# Review of a minibinder for a Micromonospora helix-turn-helix protein

Target, a helix-turn-helix protein from Micromonospora (possibly a single domain of it): MPEAPEPPGDTFAERLDWLFRTSRDPAGRPYSVRYVATELTRRGCRISHTHLSNLRQGRAPDPRRSVVDAIAGFFGRPPAFFAEQAGSQDEGDLVHALADPHIKQVAMRLADARLSPEGHAAVVAMIEQVQRLEAAARRRRDDQRHDLERSAAGD

Starting binder, 94 residues: SSLVEEAYENASFVAKELIKNVDDKELKKALKKSKKKIDEAYEEYEKLIKKAEEADEDELEEIDFDIQMQERLMKKRLAEFIKFVMLAAKKANS

Co-folded model of the target and the binder:
Amino acid sequence: MPEAPEPPGDTFAERLDWLFRTSRDPAGRPYSVRYVATELTRRGCRISHTHLSNLRQGRAPDPRRSVVDAIAGFFGRPPAFFAEQAGSQDEGDLVHALADPHIKQVAMRLADARLSPEGHAAVVAMIEQVQRLEAAARRRRDDQRHDLERSAAGD
Amino acid sequence: SSLVEEAYENASFVAKELIKNVDDKELKKALKKSKKKIDEAYEEYEKLIKKAEEADEDELEEIDFDIQMQERLMKKRLAEFIKFVMLAAKKANS
């Protein structure tokens, strides 16, 4: 029975390292950092193998979006694979604020002539849906952490 | 329908009404840009859902991780859009 692979992690470097450890070329061999850097450069994303190695090891700052997209493209992953936990400060603060249960009460009291009653209801529903998505994500993280702790402790 | 689909439909409805009716040039521009980011993220979400429906059991674990990452991106995009909606409402009530 194949063991479940560990999850890719939370940082750019952890996810990049995970891709290198888990990806195989058509011959079934792991990709070298040098090969990937060469192929990225050939595709128009100039990067040295030393810089790519530093990114993998977490010894370089996270790269610009164009470099992130090129790396994700090489490994066949969608653009969001490397999505950061924290975007702008405002986006992080707002997601946290939307977890507050009274935000719906504030939205329900909005008077905005530019929204129909149906539009106002859609705002409230959207807030609720974001709150439920966040709650579900927290449960998944808690379950994954518990499973990893049990695996590490059991052996 | 999923929570992501429902939220996308609600965002699309609100965007249609607000972008047409908002007078503030910078806020209208921000609403349009935010909605475009939602559209792009949702397109990728749909691709991943279809990929999962067609996938062999061996592939599903990888696709499920990608779906989770796309849901996180959708949350961020929706939260930003809600911020601009709430700002628009505050200006209307001032």
């Amino acid at each position: 029975m194949p063991e479940a692979p560990e999850p890719p992690g939370d940082t750019f470097a952890e996810r990049l390292d995970w891709l290198f450890r888990t990806s195989r070329d058509p011959a079934g061999r792991p990709y070298s950092v040098r090969y990937v850097a060469t192929e990225l450069t050939r595709r128009g994303c100039r990067i040295s193998h030393t810089h790519l190695s530093n990114l993998r090891q977490g010894r370089a700052p996270d790269p610009r979006r164009s470099v992130v997209d090129a790396i994700a493209g090489f490994f066949g992953r969608p653009p969001a694979f490397f999505a950061e936990q924290a975007g702008s400060q405002d986006e992080g603060d707002l997601v946290h604020a939307l977890a507050d249960p009274h935000i719906k009460q504030v939205a329900m009291r909005l008077a905005d002539a530019r929204l129909s009653p149906e539009g106002h209801a859609a705002v409230v529903a959207m807030i609720e849906q974001v709150q439920r998505l966040e709650a579900a994500a927290r449960r998944r993280r808690d379950d994954q952490r518990h499973d990893l702790e049990r695996s590490a402790a059991g052996d | 329908s999923s929570l992501v689909e429902e939220a996308y439909e609600n965002a699309s409805f609100v965007a249609k009404e607000l972008i047409k009716n908002v007078d503030d040039k910078e806020l209208k521009k921000a609403l349009k840009k935010s909605k475009k980011k939602i559209d792009e993220a949702y397109e990728e979400y749909e691709k991943l859902i279809k990929k999962a429906e067609e996938a062999d059991e061996d592939e599903l674990e990888e696709i499920d991780f990608d779906i989770q990452m796309q849901e996180r991106l959708m949350k961020k995009r929706l939260a930003e859009f809600i911020k601009f909606v709430m700002l628009a409402a505050k200006k209307a009530n001032s």

The site combined a largely hydrophobic stretch of the target, from Leu94 to Leu133, with a more charged region including Arg15, Arg77, Glu84, Glu91 and Arg140. The binder's third helix ran across both, while its first helix followed the target from Arg114 to Leu133. Every structure and binding outcome described here was computed, not measured. Each design was made by mutating the running best, initially the starting binder, and was compared with it.

## Design 1: positions 21 and 82

Mutating asparagine 21 to tyrosine and isoleucine 82 to phenylalanine was predicted to be very harmful. Asn21 had hydrogen-bonded to the backbone of target Arg114, and Ile82 had nestled among target Leu98, Met126 and Ile127. The variant could not be placed reliably. Either aromatic ring may have been too bulky for its site.

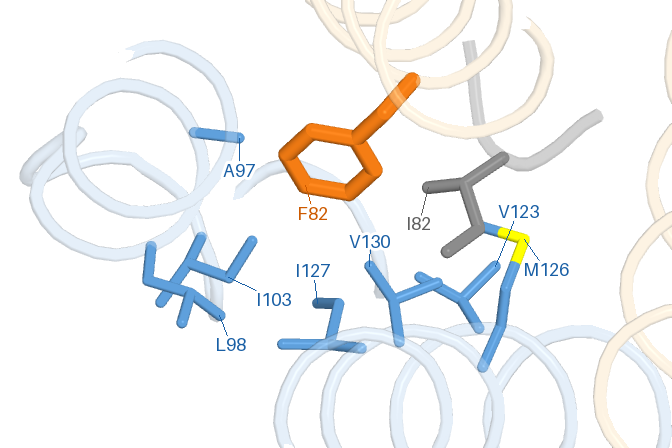
Isoleucine 82 to phenylalanine near target Leu98, Met126 and Ile127, with the old side chain gray, the new one orange and target residues blue. Here and below, any dashes link polar atoms that lie close in one sampled model; the text goes by what most predictions agree on, which may be fewer bonds.

## Design 2: position 83

With lysine 83 changed to isoleucine, the binder underperformed in silico. Both side chains rested against target Leu94, so the contacts did not explain the loss. Lysine may suit this spot because its long carbon chain can cover a leucine while its charge stays in water.

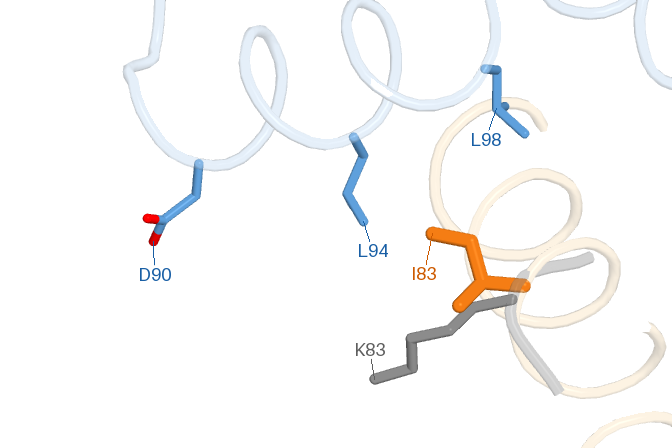
Lysine 83 to isoleucine, with target Asp90, Leu94 and Leu98.

## Design 3: positions 22, 71 and 76

Valine 22 to glutamine, glutamate 71 to tyrosine and lysine 76 to arginine made a far poorer predicted binder. Val22 had only grazed target Arg114, Glu71 had formed a salt bridge with target Arg140, and Lys76 had hydrogen-bonded to the backbone of target Glu84. No dependable arrangement emerged for the variant. Removing the charge at 71 was a plausible cause, though not an isolated one.

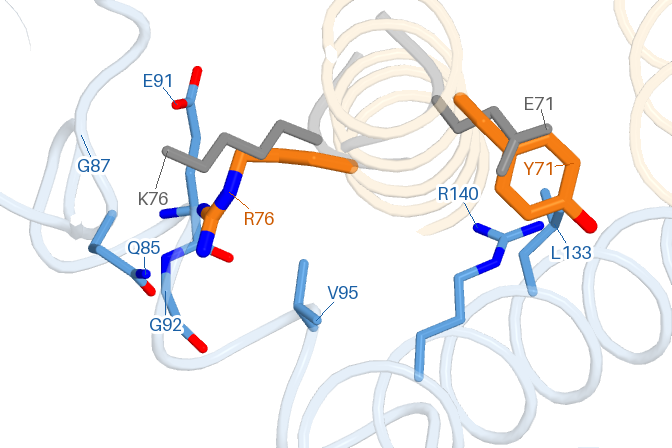
Lysine 76 to arginine and glutamate 71 to tyrosine, laid onto the earlier design's pose, with target Glu91, Val95 and Arg140.

## Design 4: position 72

Changing arginine 72 to histidine was predicted to boost binding. The arginine had hydrogen-bonded to target Gln85 but also sat near the positive charge of target Arg15. The shorter, mostly neutral histidine kept no consistent partner in this comparison, so the gain may have come from relieving repulsion. This design became the running best.

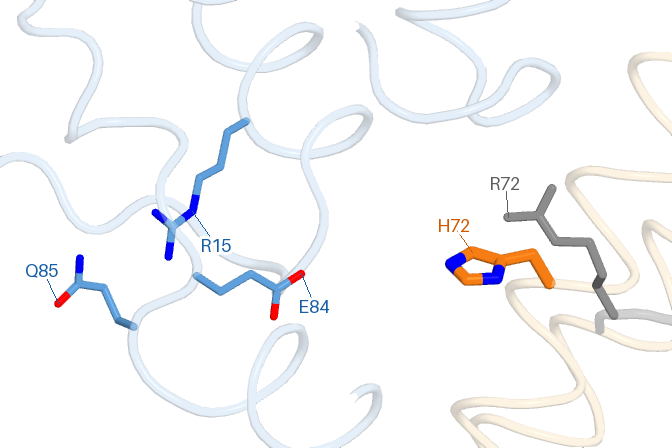
Arginine 72 to histidine, with target Arg15, Glu84 and Gln85.

## Design 5: positions 69, 76 and 90

Methionine 69 to phenylalanine, lysine 76 to arginine and lysine 90 to leucine together outperformed the running best in silico. Met69 had lacked a stable contact in that design, whereas Phe69 brushed target Ala80. Lys76 had lain against target Glu91 and Gly92, and Arg76 lay against Glu91 and Val95. Leu90 settled onto target Leu110, which the lysine had scarcely reached. Better hydrophobic coverage probably helped, although no single mutation could be credited. All three were carried forward.

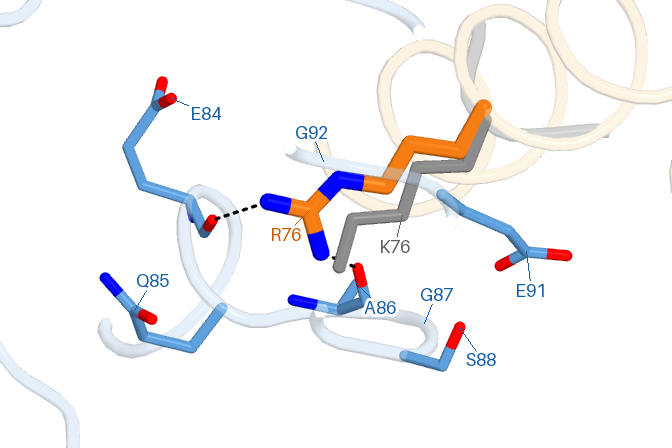
Lysine 76 to arginine, with the old binder laid onto the new pose, near target Glu84, Glu91 and Gly92.

## Design 6: positions 6 and 77

Glutamate 6 to serine with arginine 77 to glutamate was predicted to diminish binding sharply. Position 6 only skimmed target Gln129, before and after. Arg77, however, had formed a salt bridge with target Glu91, and Glu77 found no lasting partner. Binder Lys37 also lost its bridge to Glu91. Charge reversal beside this acidic residue was the likelier cause.

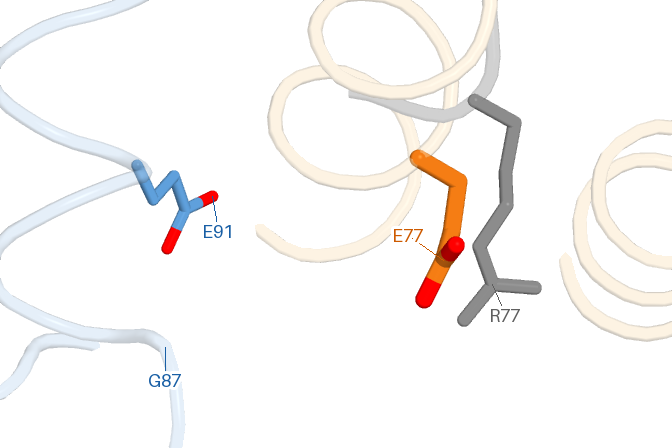
Arginine 77 to glutamate, with target Gly87 and Glu91.

## Design 7: positions 13, 78 and 81

The design combining phenylalanine 13 to glutamate, leucine 78 to phenylalanine and phenylalanine 81 to histidine underperformed badly in silico. Phe13 had covered target Glu118 and Gly119, Leu78 had touched target Val130, and Phe81 had leaned on target Met126. The variant's position on the target was too uncertain to read. An acid beside Glu118, extra bulk at Val130 and a polar ring at Met126 could each have contributed.

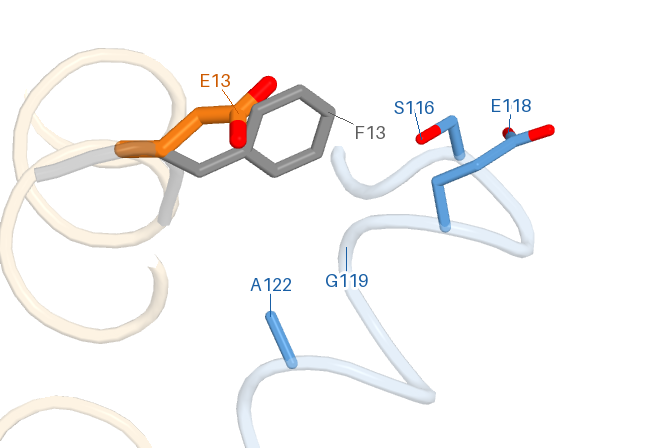
Phenylalanine 13 to glutamate, laid onto the earlier design's pose, with target Glu118, Gly119 and Ala122.

## Design 8: positions 72 and 75

With histidine 72 to arginine and lysine 75 to isoleucine, the design was predicted to bind more tightly. His72, which by now hydrogen-bonded to target Glu84, gave way to an arginine that formed a salt bridge with it, despite nearby target Arg15 and Arg141. Ile75 gave up the lysine's salt bridge to target Glu134 but stayed against Val95, Leu133 and Glu134, a partly hydrophobic patch that may suit an uncharged side chain.

This design became the running best, though it reversed design 4. The Glu84 bridge, absent from the starting binder, may have offset the repulsion, or Ile75 may have supplied the whole gain.

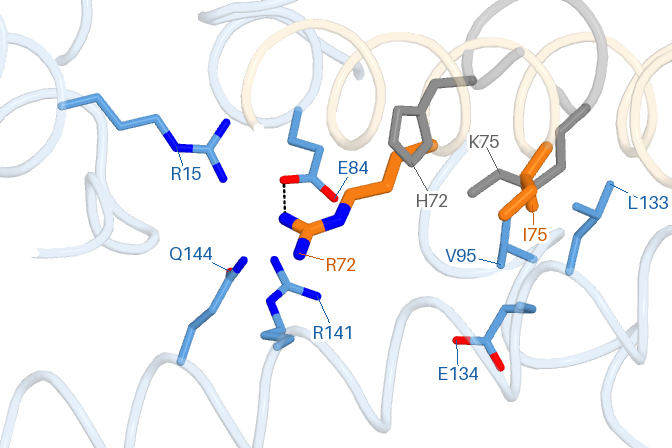
Lysine 75 to isoleucine and histidine 72 to arginine, with target Arg15, Glu84, Val95, Leu133 and Glu134.

## Design 9: positions 7 and 88

Alanine 7 to glycine and alanine 88 to proline were jointly predicted to be harmful. Gly7 kept the backbone hydrogen bond to target Gln129 but lost alanine's side-chain contact there. Pro88 lost the backbone hydrogen bond to target Arg114, and binder Leu18 and Asn21 also slipped off that residue. Glycine and proline both tend to destabilize helices, which may have added to the cost.

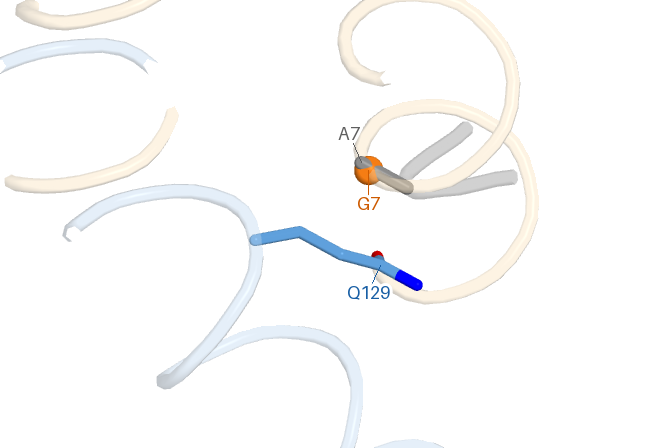
Alanine 7 to glycine, with target Gln129.

## Design 10: positions 17 and 71

A poorer predicted binder resulted from glutamate 17 to aspartate and glutamate 71 to histidine. Asp17 preserved the hydrogen bonds to the side chain and backbone of target Ser116, and added contact with Leu115. His71 made a hydrogen bond to target Arg140 in place of the salt bridge. As in design 3, this suggested that an acid suited position 71, although the shorter Asp17 could share the blame.

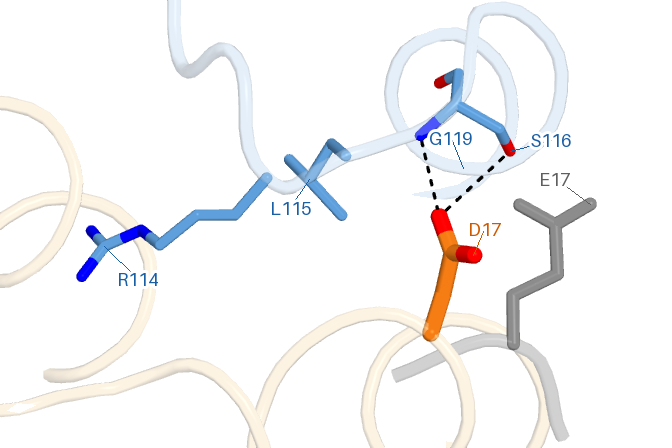
Glutamate 17 to aspartate, with target Arg114, Leu115 and Ser116.

## Design 11: positions 6 and 73

The variant with glutamate 6 to lysine and leucine 73 to alanine was predicted to bind more weakly. Lys6, like the glutamate, made only glancing contact with target Gln129. Leu73 had sat firmly against target Ala80, whereas Ala73 barely reached Ala80 and Ala83. Those small target side chains probably needed a larger partner to fill the gap.

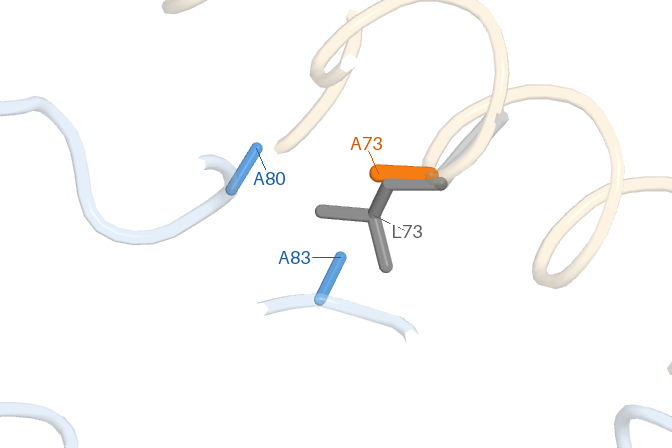
Leucine 73 to alanine, with target Ala80 and Ala83.

## Design 12: position 14

Valine 14 to phenylalanine alone was predicted to diminish binding greatly. Valine had fitted against target Ala122 and Val123, but the ring retained only Ala122. Along the same binder helix, Leu3 and Ala7 lost interactions with target Gln129, and Asn10 left target Ala122. The larger side chain apparently levered this helix out of place.

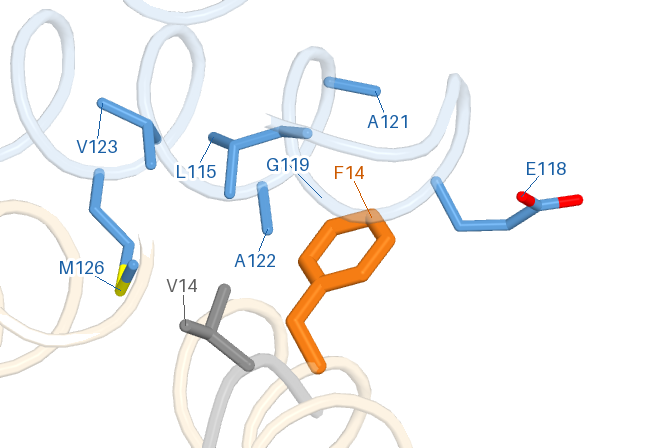
Valine 14 to phenylalanine, with target Leu115, Ala122, Val123 and Met126.

## Design 13: position 66

After aspartate 66 to glutamate, the design underperformed in silico. The salt bridge to target Arg77 survived, but contact with target Pro78 did not. Binder Leu48 also left Pro78, and binder Glu62 lost its contact with target Trp18 and its backbone hydrogen bond to Arg77. With charge unchanged, the extra methylene seemed to have disturbed a close fit.

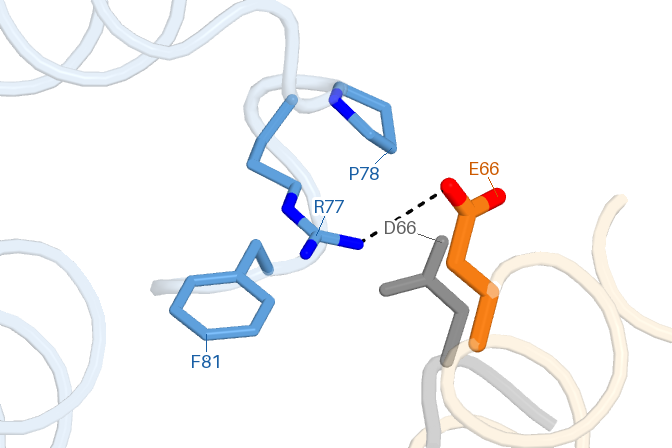
Aspartate 66 to glutamate, with target Arg77, Pro78 and Phe81.

## Design 14: position 13

Phenylalanine 13 to leucine was predicted to be harmless, with no clear gain. Leucine stayed against target Glu118 and exchanged Gly119 for Ala122, suggesting that a hydrophobic side chain sufficed here without an aromatic ring. The running best was unchanged.

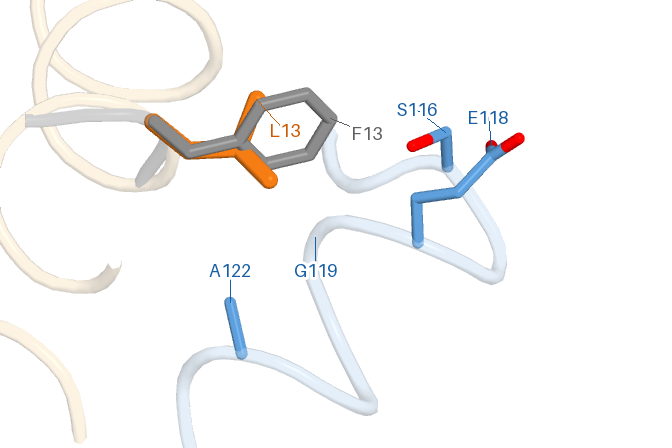
Phenylalanine 13 to leucine, with target Glu118, Gly119 and Ala122.

## Design 15: positions 13, 17 and 68

Combining phenylalanine 13 to leucine, glutamate 17 to glutamine and glutamine 68 to leucine gave a poorer predicted binder. Leu13 touched only target Glu118, and Gln17 kept the hydrogen bonds to target Ser116. Leu68 remained against target Arg140 but could not make glutamine's hydrogen bond to target Gln144. Since Leu13 alone had been tolerated, the lost charge at 17 or the lost polar group at 68 was the more likely cause.

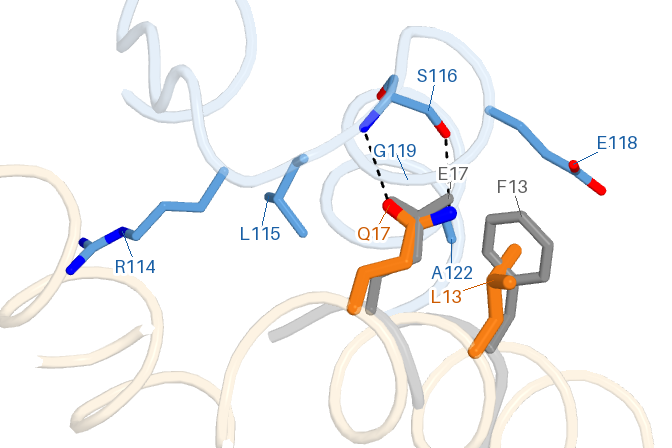
Glutamate 17 to glutamine and phenylalanine 13 to leucine, with target Ser116, Glu118 and Gly119.

## The best design and what the target wants

Design 8 was the best overall: SSLVEEAYENASFVAKELIKNVDDKELKKALKKSKKKIDEAYEEYEKLIKKAEEADEDELEEIDFDIQFQERLMIRRLAEFIKFVMLAALKANS

It was a far better predicted binder than the start, with a confidently modelled interface. It differed by Phe69, Ile75, Arg76 and Leu90, position 72 having returned to arginine. In this complex, Phe69 lay against target Pro8, Arg15, Ala80 and Phe81, and Arg76 formed a salt bridge with target Glu91.

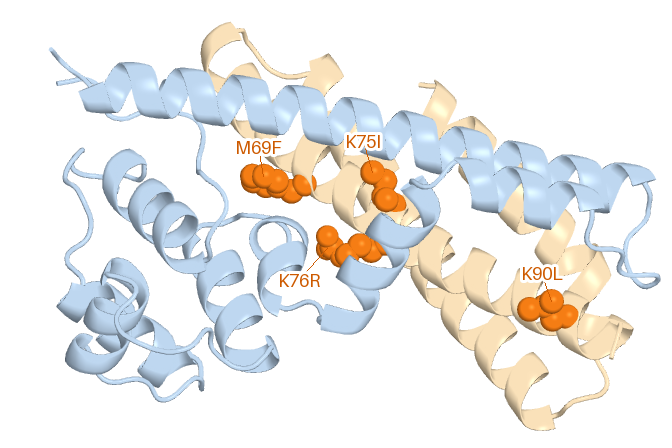
The whole final complex, with the target pale blue, the binder pale orange and side chains that differ from the start as orange spheres.

The predictions favored a closely fitted hydrophobic core: binder Val14 against target Ala122 and Val123, and binder Leu78, Phe81 and Ile82 over the patch around target Met126 and Val130. They also favored sizeable hydrophobic side chains at binder positions 69, 73, 75 and 90, although these were only tested in combinations. Position 13 accepted phenylalanine or leucine.

Around that core, the models favored complementary charges: binder Arg76 and Arg77 at target Glu91, binder Glu71 at target Arg140, and the short binder Asp66 at target Arg77. Binder Glu17, Gln68 and Lys83 appeared worth keeping, while the preference at 72 seemed to depend on its surroundings. The predictions argued most directly against a bulky ring at 14, isoleucine at 83 and a longer acid at 66, and more tentatively against an acid facing target Glu91 or glycine and proline in the contacting helices.